Substitutions in a minibinder against a RelE/StbE family toxin

The target is a RelE/StbE family addiction module toxin from Parabacteroides. Its sequence is: MEKGIKWMPFAIDCIDRICLFLAEKSPSAADRLDTAFYEAVTPLLTFPEAGQPEPVLEKEEEEYRYLVVEHHYKLIYCVKSDCIEIVAAWDCRRDPYFLEHLFL

The site is a helical surface where acidic side chains lie beside nonpolar ones. A 90-residue minibinder faces it, mainly with its second helix, and starts as: SDFDFGFGEDEEDVERVMEEYGLDPDDPGFADRLMLRVKLAAKRVDEESVDLYRRAKDVFDSLPKDSPEFQELLKSALGFLVYLHEKLQQ

Backbone model:
Amino acid sequence: MEKGIKWMPFAIDCIDRICLFLAEKSPSAADRLDTAFYEAVTPLLTFPEAGQPEPVLEKEEEEYRYLVVEHHYKLIYCVKSDCIEIVAAWDCRRDPYFLEHLFL
Amino acid sequence: SDFDFGFGEDEEDVERVMEEYGLDPDDPGFADRLMLRVKLAAKRVDEESVDLYRRAKDVFDSLPKDSPEFQELLKSALGFLVYLHEKLQQ
Repeated sequence: MEKGIKWMPFAIDCIDRICLFLAEKSPSAADRLDTAFYEAVTPLLTFPEAGQPEPVLEKEEEEYRYLVVEHHYKLIYCVKSDCIEIVAAWDCRRDPYFLEHLFL
Repeated sequence: SDFDFGFGEDEEDVERVMEEYGLDPDDPGFADRLMLRVKLAAKRVDEESVDLYRRAKDVFDSLPKDSPEFQELLKSALGFLVYLHEKLQQ
């Protein structure tokens, strides 16, 4: 049975903030990036472990994985017994210290 | 307008929402920014709102920007954003 995708509120907030920052220069590029984030999860419906383990979050209790979106962004998720939780989005050009402390 | 999302919004409600969402009518990108804000808000409300956004976006992309129909669509989209904003406050 395929596991459903659960979009956590924090992940939606991350995506919106990333897209609104891009929208300052190009609302149309922001629209396309927003679409790309949400379409990126489609392979997870078949292959929940398609993403790579996130080494910056290695010490967390959950095993976090990521997908690359549009070359510069990570979509961070974890596989639960009954669903796949999309937990955050991250701009890889930022200092990884803030990714390490993203959940704090 | 026939593209009215069913709200007779007064100017104070529209002005307040434009300020809240950082929308400036004098910005050359106002129309594109408005449509983006409607998209992002609709996704948080429900699938019906996303469907309404998609239909409005199709019309938005097809209309000449200097047409009266385009201006009516913008007014309707602002009313829709007011509605979406109020749903999100619940």

Every structure and outcome here is computed, and none rests on a binding measurement.

Step 1. Problem: What happens on changing Gly29 to Glu in a binder loop? Solution: The design ranks far better and becomes the best design so far. Glycine makes no lasting contact, whereas glutamate rests against target Pro27. The gain may come from covering that ring, or from stiffening the loop.

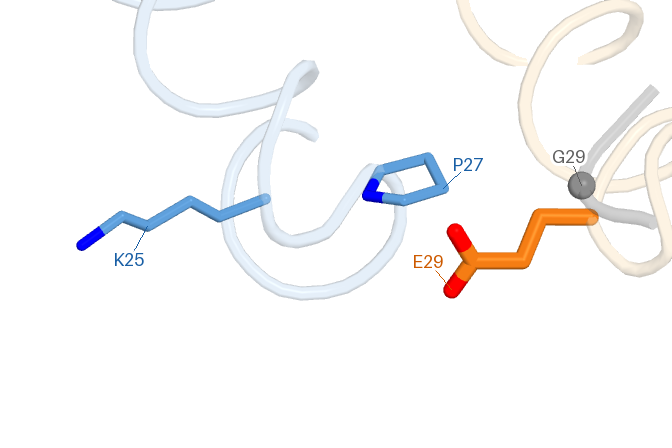
Gly29 to Glu near target Lys25 and Pro27, with old side chains in gray, new ones in orange and target residues in blue. Here and below, any dashes link polar atoms that lie close in one sampled model; some don't hold up in repeat predictions, and the text doesn't count them.

Step 2. Problem: How do Leu36 to Phe and Lys43 to Arg, both in the binder's second helix, fare together? Solution: The pair ranks better and is carried forward with Glu29. Leu36 touches target Ala30 and Asp31, while the larger ring also reaches Cys19, Leu20, Ala23 and Asp34. Arg43 keeps lysine's salt bridge to target Asp34 and lies against Tyr38, as lysine does in the starting design. Either substitution could supply the gain.

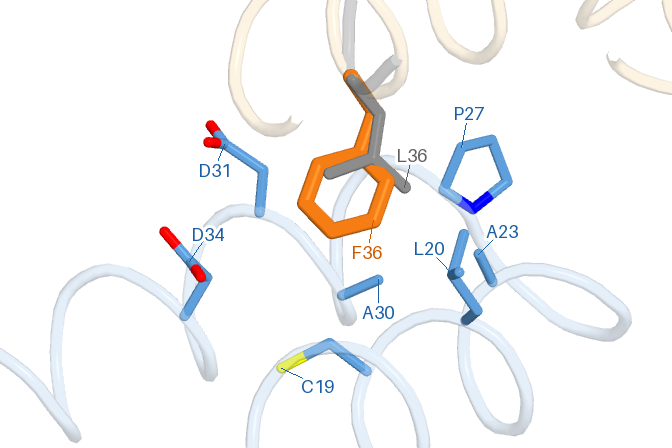
Leu36 to Phe among target Cys19, Leu20, Ala23, Ala30, Asp31 and Asp34.

Step 3. Problem: What does Arg44 to Glu do in the same binder helix? Solution: It is predicted to be harmful, so Arg44 stays. Arginine forms salt bridges with target Asp13 and Asp16, whereas glutamate puts a negative charge near Asp16. Binder Arg43 now pairs with Asp16, apparently without making up the loss.

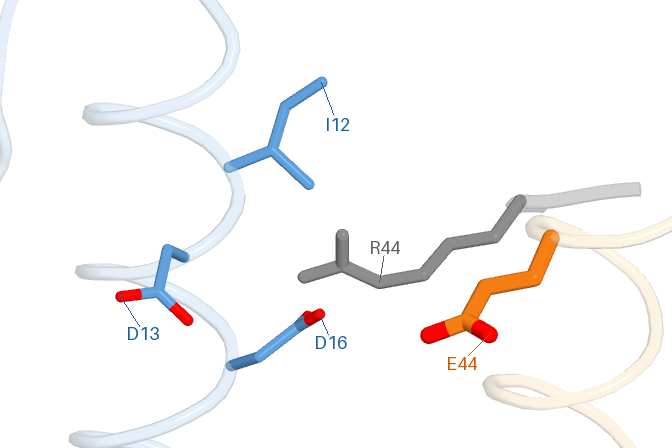
Arg44 to Glu beside target Ile12, Asp13 and Asp16.

Step 4. Problem: How does the binder respond to Leu40 to Met together with Arg44 to Gln? Solution: It ranks far worse, and neither is kept. Leu40 sits against target Asp16 and Leu20, which methionine only grazes. Neutral glutamine gives up the salt bridges to target Asp13 and Asp16. Packing and charge pairing suffer together, so their shares of the loss cannot be separated.

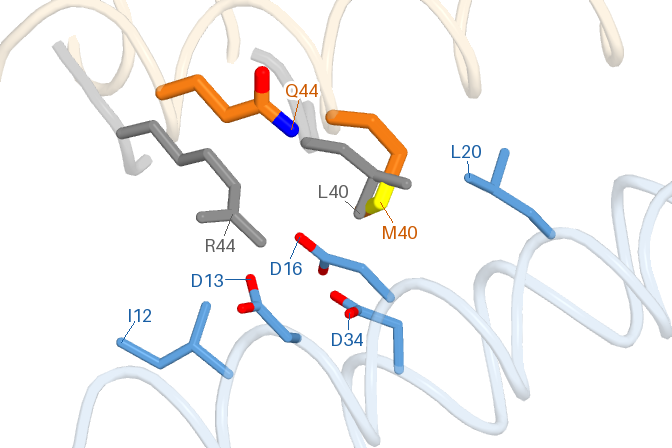
Leu40 to Met and Arg44 to Gln near target Asp13, Asp16, Leu20 and Asp34.

Step 5. Problem: What follows from Lys39 to Arg in the binder's second helix? Solution: The substitution is predicted to be very harmful and is dropped. Arginine retains the salt bridges to target Asp31 and Asp34 and the hydrogen bond to Thr35, but loses the hydrogen bond to the Asp31 backbone. Lysine's compact tip probably fits here in a way that arginine's broad, flat one cannot.

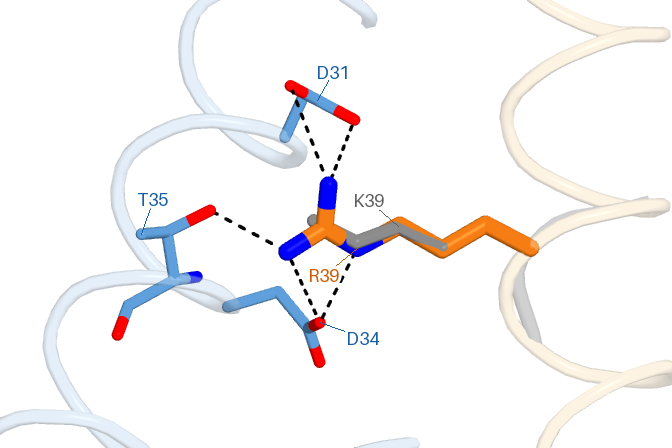
Lys39 to Arg beside target Asp31, Asp34 and Thr35.

Step 6. Problem: What is the effect of Ser1 to Asp at the binder's amino terminus? Solution: The design ranks about the same, and Ser1 remains. Neither residue holds a contact with the target, which may explain why the added charge matters little.

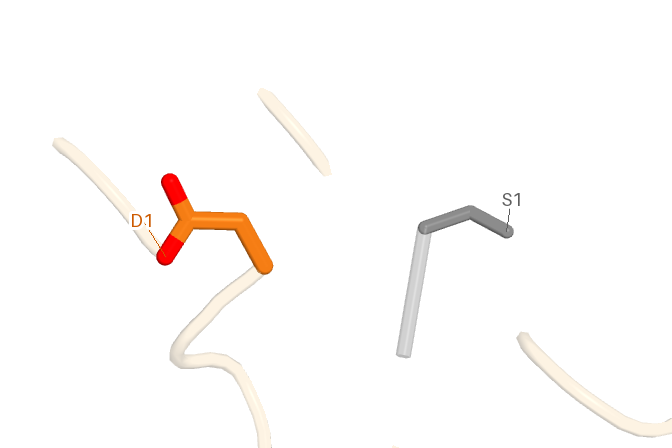
Ser1 to Asp, with the old binder laid onto the new pose and no target residue near enough to draw.

Step 7. Problem: How does Glu29 to Asp fare in the binder loop? Solution: It is predicted to be harmless but brings no gain, so Glu29 stays. The shorter side chain still meets target Pro27, suggesting that the exact length is unimportant.

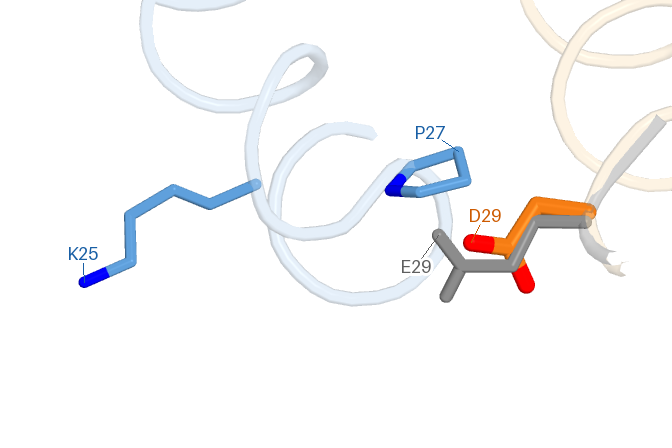
Glu29 to Asp near target Lys25 and Pro27.

Step 8. Problem: What does Leu40 to Lys do in the binder's second helix? Solution: The variant ranks far worse and is set aside. Lysine gains salt bridges to target Asp16 and Asp34 but loses leucine's contact with Leu20. Even among acidic neighbours, nonpolar packing seems to be worth more at this position, perhaps because burying charges means stripping away their water.

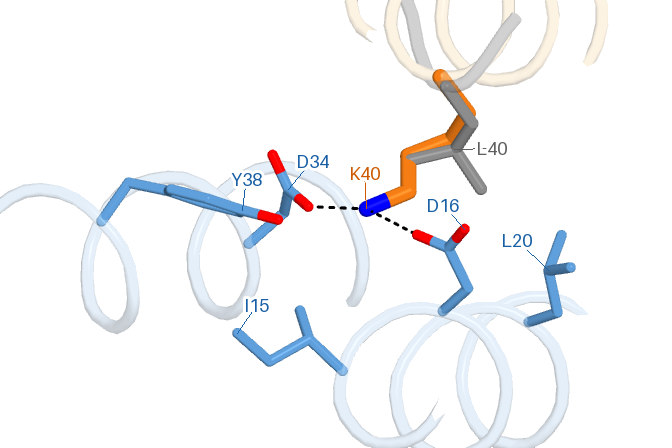
Leu40 to Lys among target Asp16, Leu20, Asp34 and Tyr38.

Step 9. Problem: What comes of changing binder Arg43 to Asp? Solution: This is predicted to be very harmful, and Arg43 is retained. Arginine pairs with target Asp34 and leans on Tyr38. The variant cannot be placed reliably on the target, so its contacts are unknown, though repulsion from Asp34 is a plausible cause.

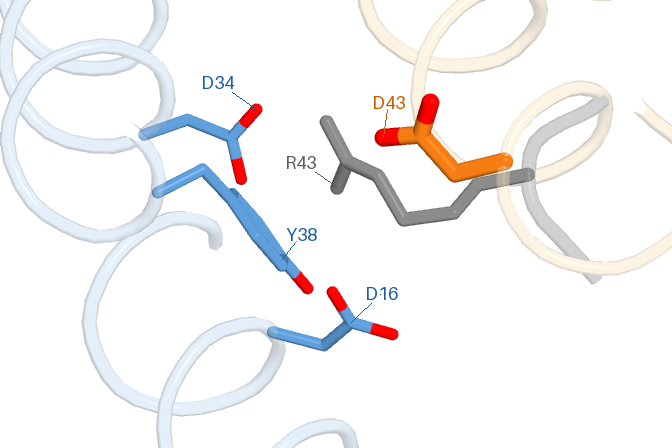
Arg43 to Asp with target Asp16, Asp34 and Tyr38.

Step 10. Problem: Where does the binder rank with Phe36 to Trp? Solution: It ranks far worse, so Phe36 stays. Tryptophan keeps most of phenylalanine's partners but loses target Leu20. Binder Arg37 also parts from Leu20, while binder Lys39 and Leu40 lose packing against target Asp34 and Asp16, respectively. The bulkier ring may be unsettling the whole helix.

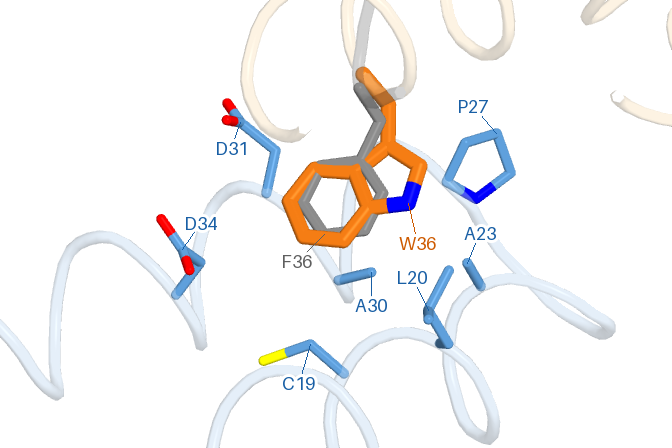
Phe36 to Trp among target Cys19, Leu20, Ala23, Ala30, Asp31 and Asp34.

Step 11. Problem: What is the result of changing binder Lys39 to Gly? Solution: The design ranks far worse and is discarded. No dependable arrangement of the complex emerges. Glycine has no side chain to replace lysine's bonds with target Asp31, Asp34 and Thr35, and it may also weaken the helix.

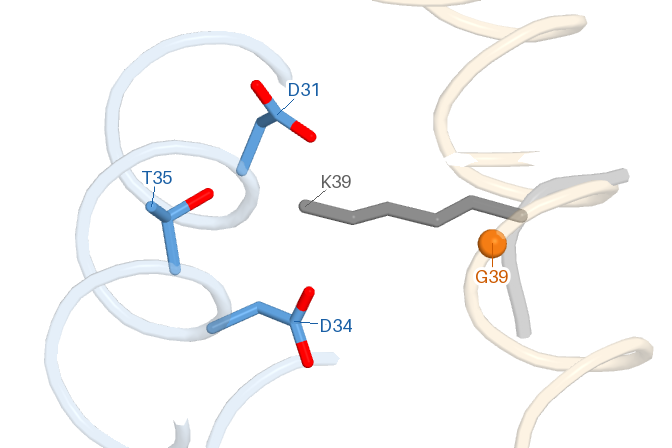
Lys39 to Gly with target Asp31, Asp34 and Thr35.

Step 12. Problem: How does Phe36 to Ile fare alongside Tyr53 to Trp, in the binder's third helix? Solution: Together they are predicted to be harmful, and neither is adopted. Isoleucine reaches only target Ala30 and Asp31, like the original leucine. Tyr53 brushes target Asp31, while Trp53 holds no contact. The shrunken footprint at position 36 is a likely cause, but this step does not isolate it.

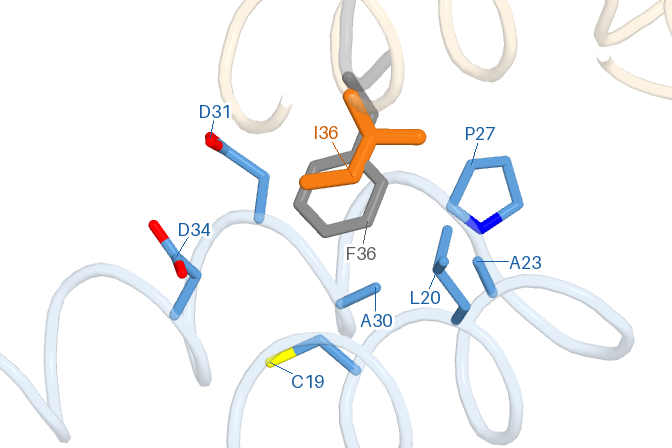
Phe36 to Ile among target Cys19, Leu20, Ala23, Ala30, Asp31 and Asp34.

Step 13. Problem: What does changing binder Arg43 to Trp do? Solution: The variant ranks far worse than the best design so far and is dropped. Tryptophan lies against target Ile12 and Tyr38 but cannot form the salt bridge to Asp34. Added nonpolar contact appears to be a poor exchange for that charge pair.

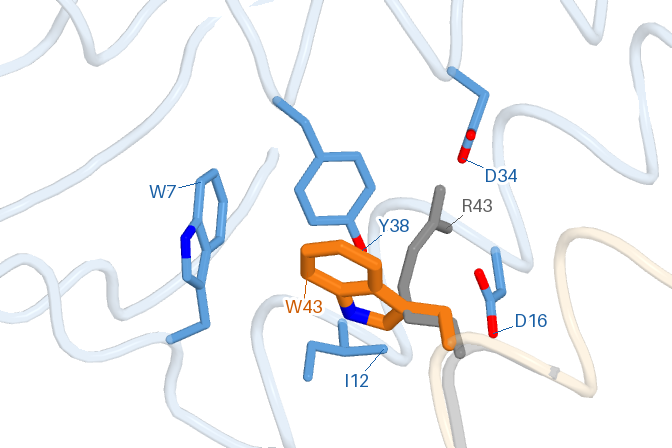
Arg43 to Trp near target Ile12, Asp16, Asp34 and Tyr38.

Step 14. Problem: What follows from Pro64 to Asp in a binder loop? Solution: The ranking is essentially unchanged, and Pro64 stays. The position lies away from the interface, and neither residue engages the target.

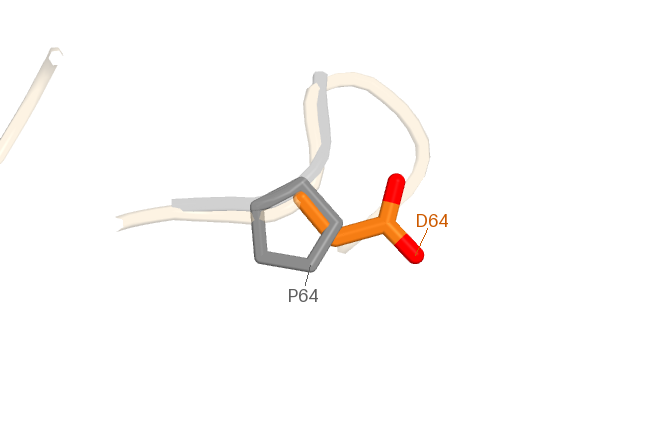
Pro64 to Asp, with no target residue near enough to draw.

Step 15. Problem: How does the binder fare with Arg43 to Phe? Solution: The substitution is predicted to be very harmful and is not kept. Phenylalanine holds neither target Asp34 nor Tyr38, and binder Lys39 and Leu40 lose some packing too. Along with the aspartate and tryptophan variants, this points to a need for positive charge here.

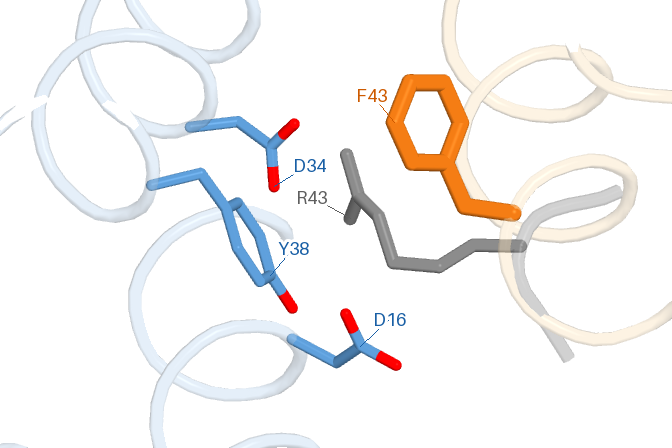
Arg43 to Phe with target Asp16, Asp34 and Tyr38.

Step 16. Problem: What is the effect of changing binder Leu40 to Phe? Solution: The design ranks far worse, so Leu40 remains. The ring keeps target Asp16 and Leu20 and adds Asp34, and binder Arg43 gains a salt bridge to Asp16. However, binder Phe36 loses target Asp34 and binder Arg37 loses target Leu20, suggesting that the ring crowds its neighbours.

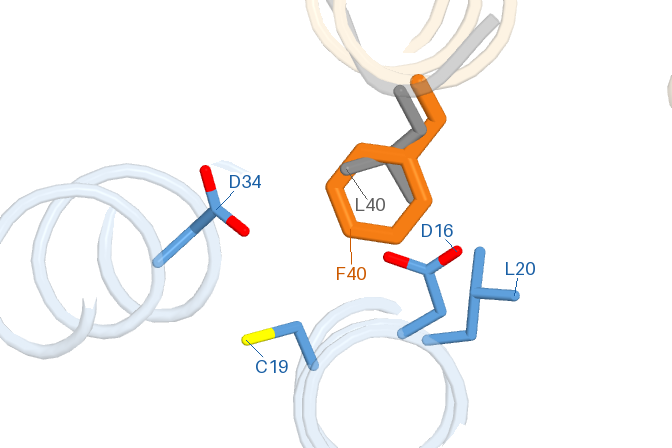
Leu40 to Phe among target Asp16, Cys19, Leu20 and Asp34.

The best design overall comes from step 2 and carries Gly29 to Glu, Leu36 to Phe and Lys43 to Arg. It ranks far better than the start, and its interface is predicted with confidence. Its sequence is: SDFDFGFGEDEEDVERVMEEYGLDPDDPEFADRLMFRVKLAARRVDEESVDLYRRAKDVFDSLPKDSPEFQELLKSALGFLVYLHEKLQQ

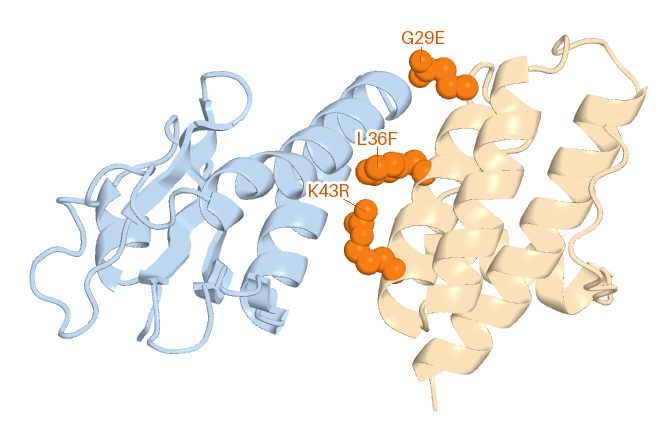
The whole final complex, with the target pale blue, the binder pale orange and the side chains that differ from the start as orange spheres.

The predictions favor a binder helix with a closely fitted nonpolar centre and positive charges facing the target's aspartates. At the centre, they prefer Phe36 and Leu40, both touching target Leu20. Around these, they favor Lys39 specifically for target Asp31, Asp34 and Thr35, a positive residue such as Arg43 for target Asp34 and Tyr38, and Arg44 for target Asp13 and Asp16. At binder position 29, glutamate or aspartate serves against target Pro27. Binder Asp32, Arg33 and Arg37 also make contacts, but their preferences are untested.

The predictions argue against glycine at binder position 29 or 39, arginine at 39, acidic residues at 43 or 44, aromatic rings at 43, tryptophan at 36, and lysine or phenylalanine at 40. On this surface, a new contact tends not to pay when it displaces an existing one.